# Mutations in a nanobody designed against a DUF370 domain-containing protein

The target is a DUF370 domain-containing protein from a Thermotogota bacterium.

Target sequence: MFRQFGKGVFVNLERVMGVFSVNNSIARKIRDSADFSSKVLNLTYGTQTRAIILMDSGHVVLLPEKSERIKQKIAKTVNRVQR

Starting nanobody, numbered sequentially along the chain: QVQLVESGGGLAKPGGSLRLSCVATGTINDIVSMGWYRQAPGKDRELVAEIASLGDIKYADSVKGRFTISRDDAKNAVYLQMSDLKSEDTAVYYCNIRALDFRPGRVRTVHYWGQGTRVTVSS

Modelled complex:
Amino acid sequence: MFRQFGKGVFVNLERVMGVFSVNNSIARKIRDSADFSSKVLNLTYGTQTRAIILMDSGHVVLLPEKSERIKQKIAKTVNRVQR
Amino acid sequence: QVQLVESGGGLAKPGGSLRLSCVATGTINDIVSMGWYRQAPGKDRELVAEIASLGDIKYADSVKGRFTISRDDAKNAVYLQMSDLKSEDTAVYYCNIRALDFRPGRVRTVHYWGQGTRVTVSS
């Protein structure tokens, strides 16, 4: 179950552990840890990070969209493919 | 364990008003939308109103212009202001919160339901 979150980037939704606002202090610590380990995929294309997707691999995806919109998009995908 | 607690139902006359309230007893993560459904005797449960976390609102055609949904994000509460009530609005009204569950290796949508509050509109 994949969803696109940028040009040519598809995220496997079954590998997502969480979606967080950048305003969440714990989420920023997760981002910083991932950055130290070179596990950050920055998809903001020069705009402000607003949300963080945590993957089960420890990778973090940075997005310019609010976490609420990302969750809305995920819920639409889940409903379409739901088993 | 989280429960949704509805209140505000009761008996009303045609043209009257009621205000339904729903409050969660705990924390629900990753909420996508909150809403109200209703079920009249012998009928399927139907959507009445839904408000997305981003603020988008949907109403059933039968209640549009008469009912207003709102929420209080600080309290995880959702409300339904019912005005110009009609006999066909008689039903049990259920609060619903829809959320994402990011279980390991599997994402799914989950629904939390209240116990229901009865609304009776009779002349």

Every structure and every change in binding described here comes from prediction, not measurement.

Trial 1. The starting nanobody, which is the first working design, receives tryptophan in place of Phe102 and lysine in place of Arg108, both in CDR3. Phe102 lies against target Val16, Met17, Gly18, Val19 and Ile74, while Arg108 only grazes target Val78. The predicted effect is negative, and neither mutation is kept. Tryptophan covers the same patch, and lysine brushes target Val78 and Gln82. The larger ring may fit less comfortably, although the contacts show no clear cause.

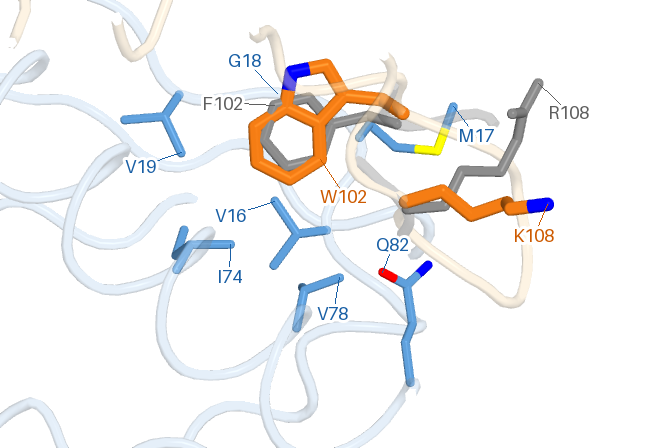
Tryptophan in place of Phe102 and lysine in place of Arg108, with target Val16 to Val19, Ile74, Val78 and Gln82 (old side chains gray, new ones orange, target residues blue). The close-ups each come from a single predicted structure, whose polar contacts are dashed; only those that persist from model to model count as bonds in the text.

Trial 2. The binder takes phenylalanine in place of Leu54 in CDR2 and valine in place of Leu100 in CDR3. Both leucines rest on a target helix, the first at Glu68 and Arg69, the second at Lys71, Ile74 and Ala75. The predicted effect is strongly negative, so both leucines stay. No reliable binding arrangement emerges. Extra bulk at position 54, shorter reach at position 100, or both could be responsible.

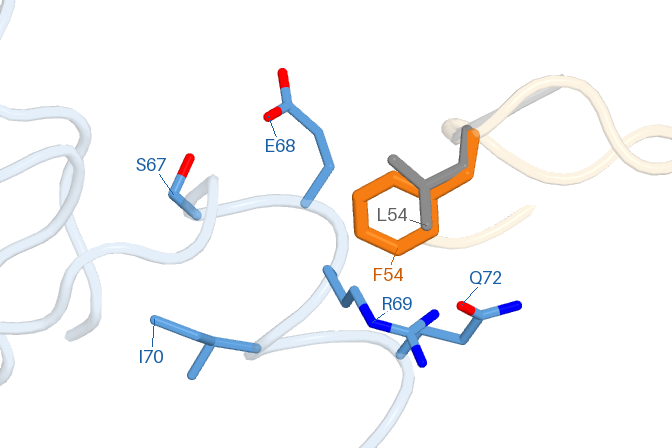
Phenylalanine in place of Leu54, overlaid on the working design's pose, with target Ser67 to Ile70 and Gln72.

Trial 3. CDR2 receives glycine in place of Ala52 and methionine in place of Leu54. Ala52 just reaches target Gln72, and Leu54 meets target Glu68 and Arg69. The predicted effect is about neutral, and the working design is unchanged. Methionine keeps the leucine's partners and adds target Gln72, which glycine still skims. Gln72 also gains packing from binder Val32 and a hydrogen bond from binder Asp56. Flexible, nonpolar methionine seems a fair substitute for leucine, but the added contacts bring no evident net benefit.

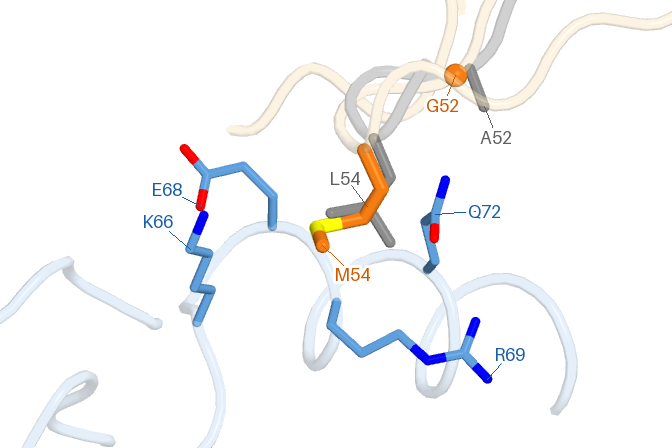
Methionine in place of Leu54 and glycine in place of Ala52, with target Lys66, Glu68, Arg69 and Gln72.

Trial 4. Glycine in place of Ala52, beside target Gln72, is now paired with valine in place of Thr109, a CDR3 residue hydrogen-bonded to target Asn79. The predicted effect is positive, and both mutations enter the working design. Valine trades the hydrogen bond for packing against target Ala75 and Val78, a nonpolar stretch of helix that plausibly prefers a methyl group to a hydroxyl. Binder Val32 and Asp56 again engage target Gln72, suggesting that those contacts follow from Gly52. Neither mutation is tested alone, so the credit belongs to the pair.

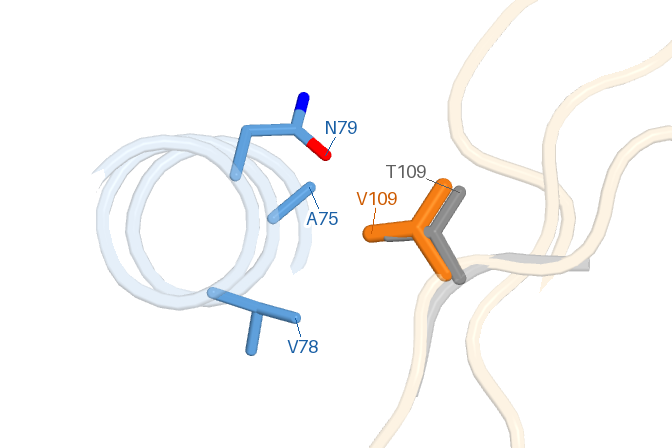
Valine in place of Thr109, with target Ala75, Val78 and Asn79.

Trial 5. CDR3 takes isoleucine in place of Leu100 and leucine in place of Arg106. Leu100 sits on target Lys71, Ile74 and Ala75, and Arg106 lightly touches target Glu14 and Gln82. The pair has a negative predicted effect and is dropped. Isoleucine keeps the same partners, but Leu106 makes no lasting contact, and neighboring Val107 loses its hold on target Leu13 and Val78. Either mutation may shift the loop enough to cost this nonpolar packing.

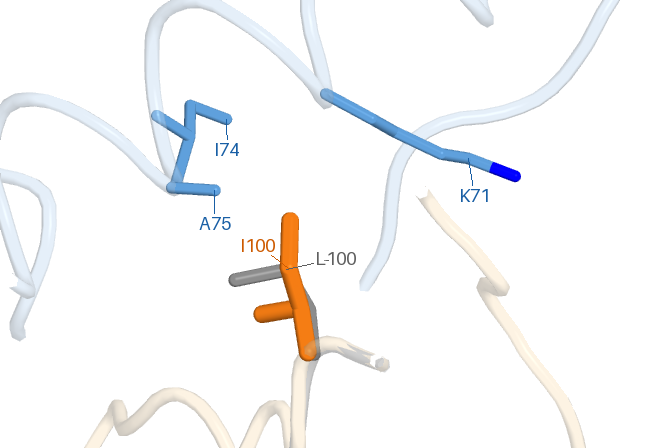
Isoleucine in place of Leu100, with target Lys71, Ile74 and Ala75.

Trial 6. The single mutation is methionine in place of Ser53, a CDR2 residue lying against target Glu68. Its predicted effect is strongly negative, and serine is retained. The variant cannot be placed on the target with confidence, so there are no contacts to explain why methionine fares poorly in this particular sequence.

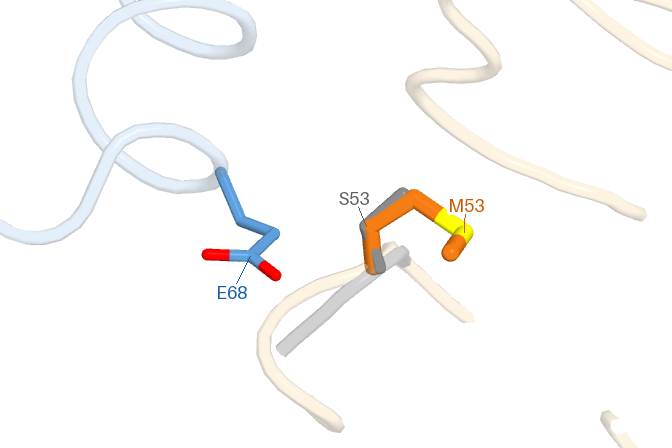
Methionine in place of Ser53, overlaid on the working design's pose, with target Glu68.

Trial 7. Aspartate in place of Leu100 changes the binder side chain that covers target Lys71, Ile74 and Ala75. A large negative effect is predicted, and the mutation is discarded. No dependable pose is found. Although target Lys71 offers a nearby positive charge, the site probably calls for nonpolar packing, and burying a carboxylate there would mean stripping away its water at considerable cost.

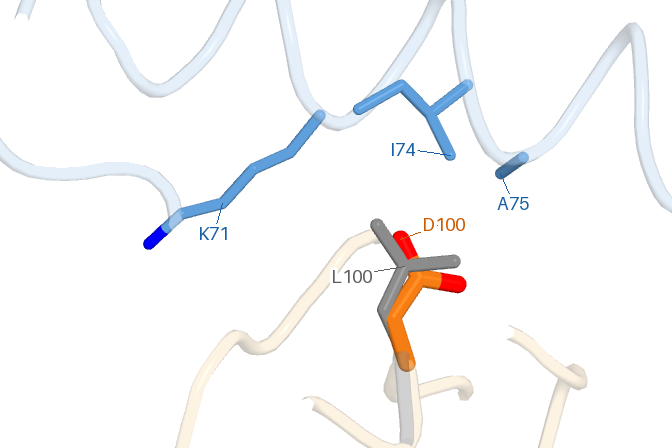
Aspartate in place of Leu100, overlaid on the working design's pose, with target Lys71, Ile74 and Ala75.

Trial 8. The binder receives tyrosine in place of Asp30 in CDR1 and aspartate in place of Leu54. Asp30 forms a salt bridge with target Lys71, while Leu54 now contacts target Glu68, Arg69 and Gln72. The predicted effect is strongly negative, and neither mutation is carried forward. The binder's position becomes uncertain. Tyrosine cannot keep the salt bridge, and aspartate brings a like charge close to target Glu68, so either could contribute.

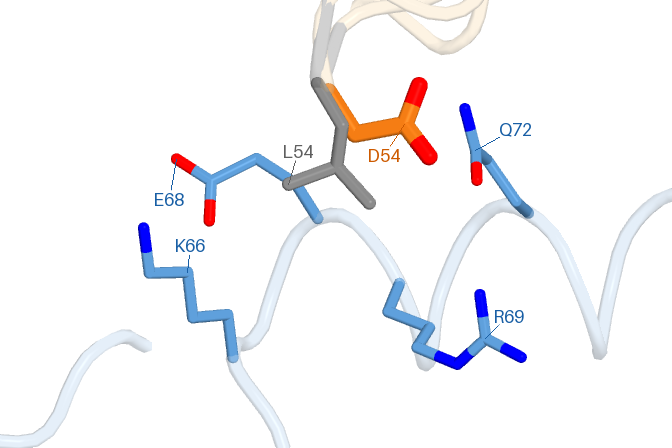
Aspartate in place of Leu54, overlaid on the working design's pose, with target Lys66, Glu68, Arg69 and Gln72.

Trial 9. Tryptophan in place of Asp56 in CDR2 accompanies leucine in place of Phe102. Asp56 hydrogen-bonds to target Gln72, and Phe102 covers target Val16 to Val19 and Ile74. With a strongly negative predicted effect, the pair is set aside. The binder is modelled in a different pose, with Trp56 hydrogen-bonded to the backbone of target Leu13 and resting on Glu14, and with binder Leu102 against target Ile26 and Ile30. Changing two anchoring residues at once may leave the original arrangement too poorly supported.

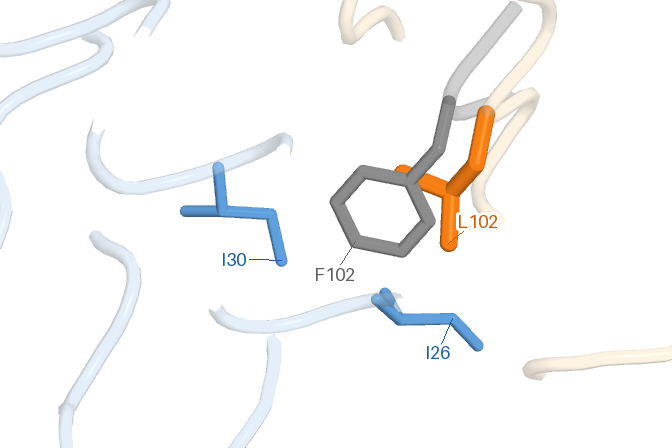
Leucine in place of Phe102, with the earlier binder overlaid on the variant's pose and target Ile26 and Ile30 drawn.

Trial 10. Serine in place of Phe102 alters only the binder residue lying across target Val16 to Val19 and Ile74. The predicted effect is negative and large, so phenylalanine stays. The variant has no well-defined pose. A small polar side chain presumably cannot cover this hydrophobic patch between strand and helix, which points to the phenyl ring as a main anchor.

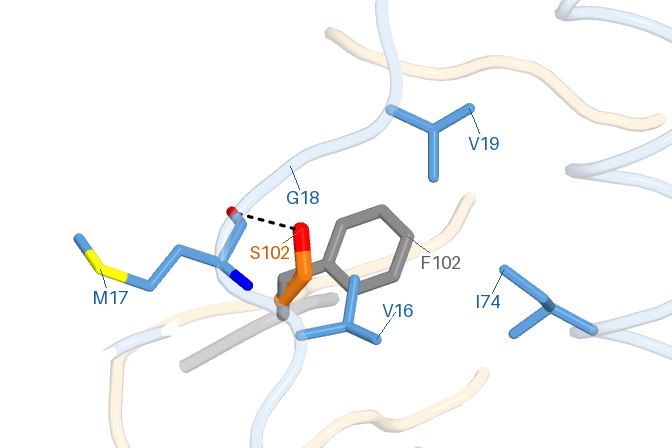
Serine in place of Phe102, with target Val16 to Val19 and Ile74.

Trial 11. The mutations are lysine in place of Asp30, the salt-bridge partner of target Lys71, and isoleucine in place of Leu54, which meets target Glu68, Arg69 and Gln72. Together they have a strongly negative predicted effect and are not kept. No trustworthy complex results. Lysine probably turns attraction to target Lys71 into repulsion, although isoleucine's branching near the backbone may also matter.

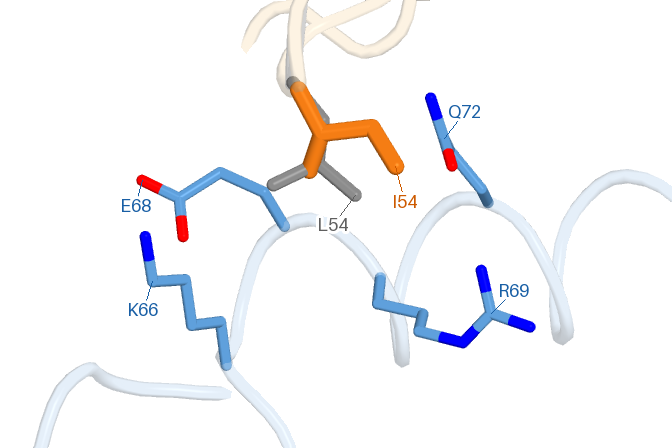
Isoleucine in place of Leu54, overlaid on the working design's pose, with target Lys66, Glu68, Arg69 and Gln72.

Trial 12. CDR3 receives glutamine in place of Arg98, which makes only glancing contact with target Ala75 and Asn79. The predicted effect is positive, and Gln98 joins the working design. Glutamine hydrogen-bonds to target Asn79, and the backbone of binder Val109 gains a hydrogen bond to target Gln82. The shorter, neutral amide seems better placed than arginine to pair with the asparagine.

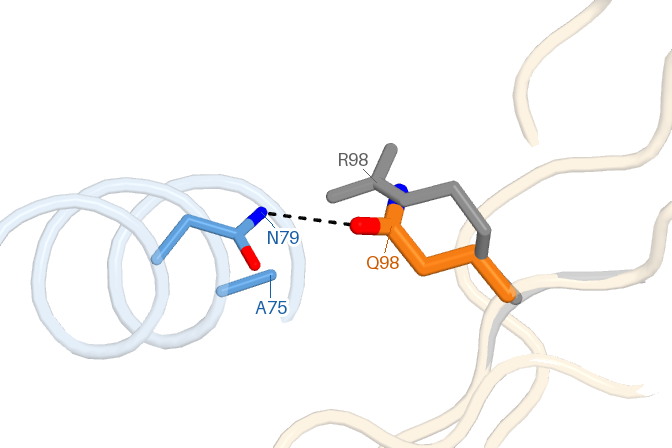
Glutamine in place of Arg98, with target Ala75 and Asn79.

Trial 13. Asparagine in place of Asp56 modifies the CDR2 side chain hydrogen-bonded to target Gln72. The predicted effect is strongly negative, and aspartate remains. The binder no longer settles into a reliable pose. Because asparagine is similar in size and can still form hydrogen bonds, the negative charge may be what counts, perhaps through attraction to nearby target Arg69, although no salt bridge is seen there.

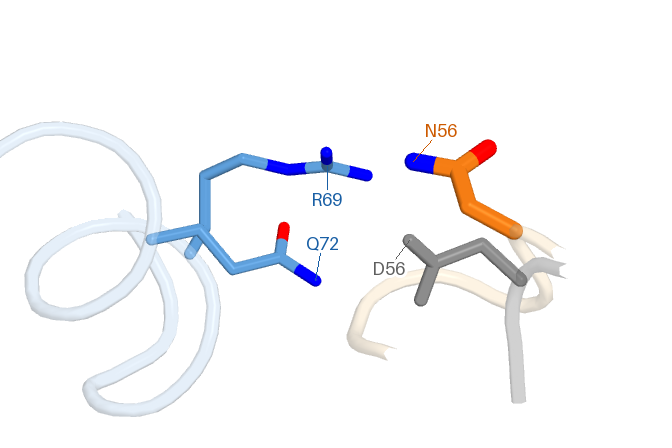
Asparagine in place of Asp56, overlaid on the working design's pose, with target Arg69 and Gln72.

Trial 14. The binder takes aspartate in place of Leu54 and lysine in place of Val109. Leu54 rests on target Glu68 and Arg69, while Val109 lies against target Ala75, Val78 and Asn79 and bonds through its backbone to Gln82. A large negative effect is predicted, and both mutations are dropped. Asp54 contacts only target Gln72, and Lys109 hydrogen-bonds to target Asn79, which loses its bond to binder Gln98. Target Gln72 gains hydrogen bonds from binder Ser53 and the Val32 backbone, but loses the Val32 packing and the Asp56 bond. The new polar contacts apparently cannot repay what is lost.

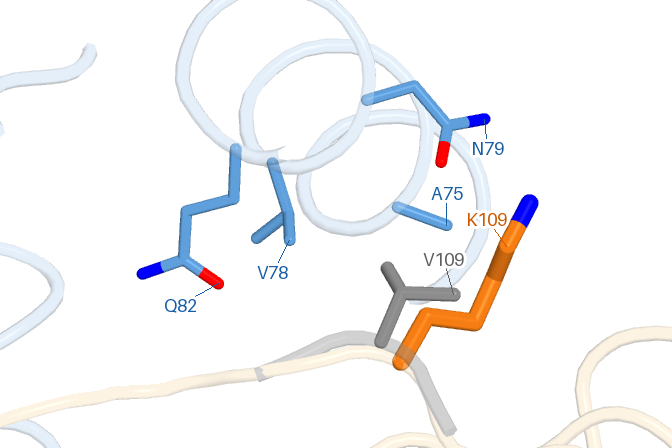
Lysine in place of Val109, with target Ala75, Val78, Asn79 and Gln82.

Trial 15. Methionine in place of Ser53 is combined with glycine in place of Arg103 in CDR3. Ser53 lies against target Glu68, and Arg103 grazes target Glu14. The predicted effect is positive, and the working design adopts both. Met53 rests on target Glu68, Gly103 still skims target Glu14, and the backbone-to-backbone hydrogen bond with Glu14 passes from binder Gly105 to Arg106. Glycine may let the loop settle differently. Given trial 6, methionine's effect seems to depend on context, which now includes both Gly103 and Gln98.

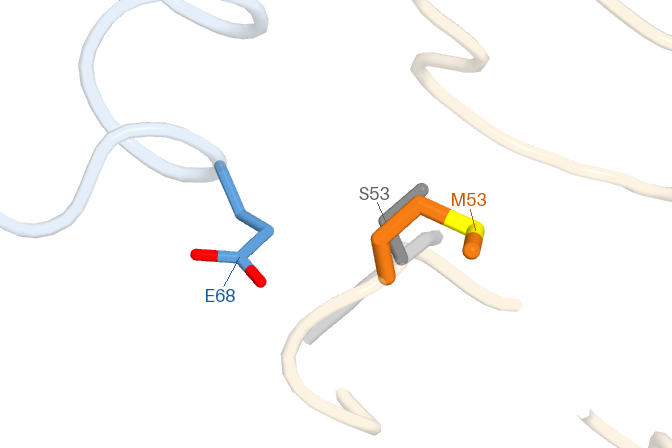
Methionine in place of Ser53, with target Glu68.

Trial 16. Threonine in place of Ile31 in CDR1 comes with phenylalanine in place of Val109. Ile31 has no persistent target partner, whereas Val109 sits on target Ala75, Val78 and Asn79. The predicted effect is strongly negative, and the working design stands. The resulting pose is uncertain. The ring may be too bulky against the helix, or Ile31 may help shape CDR1 from within.

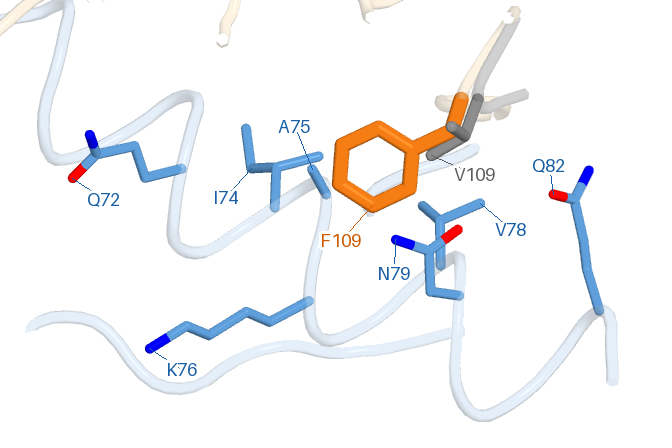
Phenylalanine in place of Val109, overlaid on the working design's pose, with target residues including Ala75, Val78 and Asn79.

Trial 17. Tyrosine in place of Gln98 changes the binder's hydrogen-bond partner for target Asn79. The mutation has a strongly negative predicted effect and is rejected. Tyrosine loses that bond and only brushes target Ala75. Binder Val32 also comes away from target Lys71 and Gln72, and binder Asp56 loses its bond to Gln72. The large ring may disturb how the binder sits along the helix.

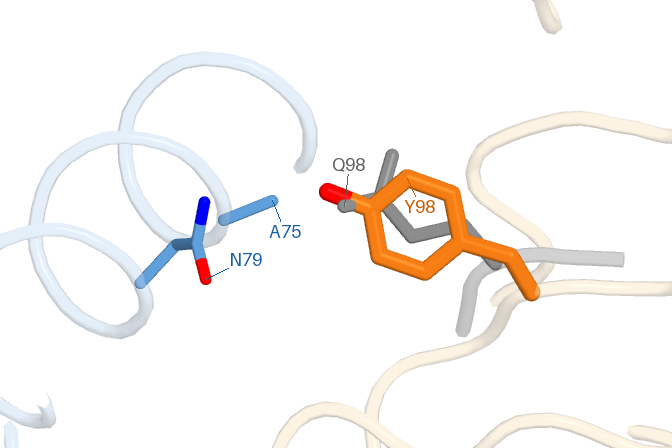
Tyrosine in place of Gln98, with target Ala75 and Asn79.

Trial 18. CDR3 takes lysine in place of Gly103, which just reaches target Glu14, and lysine in place of Val109, which contacts target Ala75, Val78 and Asn79. The predicted effect is negative and large, and neither is retained. No convincing pose is obtained. As in trial 14, a long charged side chain may be unsuited to the surface beneath position 109, though neither trial isolates it.

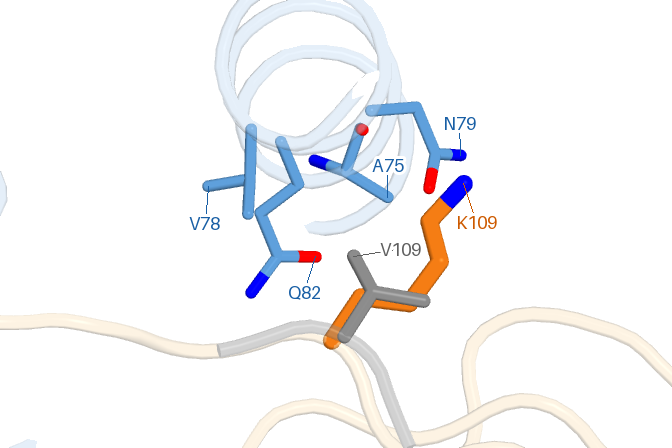
Lysine in place of Val109, overlaid on the working design's pose, with target Ala75, Val78, Asn79 and Gln82.

Trial 19. CDR2 receives serine in place of Gly55, which has no consistent contact with the target. The predicted effect is essentially neutral, and glycine is kept. Serine also stays clear of the target, suggesting that there is room for a small side chain but nothing for it to engage.

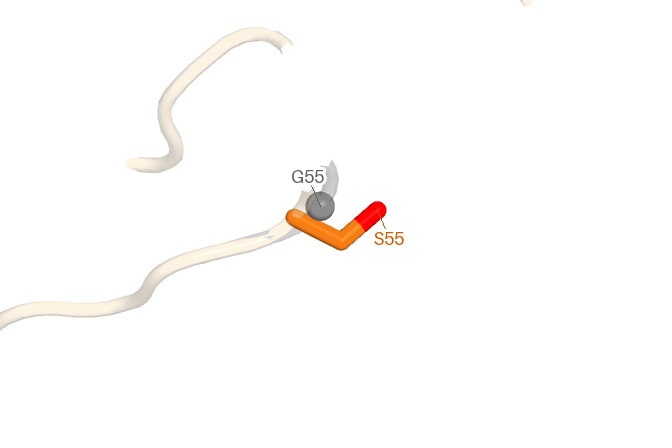
Serine in place of Gly55, with no target residue near enough to be drawn.

The best design overall is the one reached in trial 15. It carries glycine in place of Ala52, methionine in place of Ser53, glutamine in place of Arg98, glycine in place of Arg103 and valine in place of Thr109. Relative to the start, the predicted effect is strongly positive, and the interface is modelled with confidence.

Final sequence: QVQLVESGGGLAKPGGSLRLSCVATGTINDIVSMGWYRQAPGKDRELVAEIGMLGDIKYADSVKGRFTISRDDAKNAVYLQMSDLKSEDTAVYYCNIQALDFGPGRVRVVHYWGQGTRVTVSS

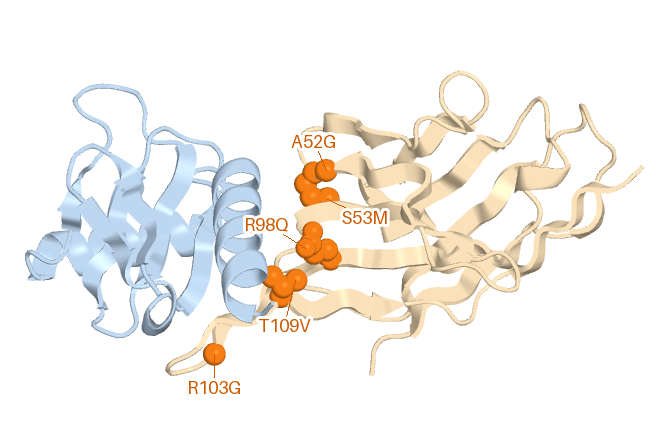
The whole final complex, with the target pale blue, the binder pale orange and the side chains that differ from the start shown as orange spheres.

The predictions favor a binder that presents closely fitted nonpolar side chains from CDR3. Phe102 covers target Val16 to Val19 and Ile74, Leu100 meets target Lys71, Ile74 and Ala75, Val107 reaches target Leu13 and Val78, and Val109 lies on target Ala75, Val78 and Asn79. In CDR2, leucine or perhaps methionine at position 54 suits target Glu68 and Arg69, while Val32 in CDR1 adds packing along the same helix.

Around this core, the favored polar pairs are binder Asp30 with target Lys71, binder Asp56 with target Gln72, and binder Gln98 with target Asn79. The binder's Gly52, Met53 and Gly103 are supported only in combination with other mutations.

The predictions most directly disfavor aspartate at binder position 100, serine at 102, asparagine at 56 and tyrosine at 98. Paired mutations also argue, less firmly, against replacing Asp30, reshaping Leu100 or Phe102, and placing charged or aromatic side chains at 54 or 109. On this target, matching size and polarity appears to matter more than adding bulk or contacts.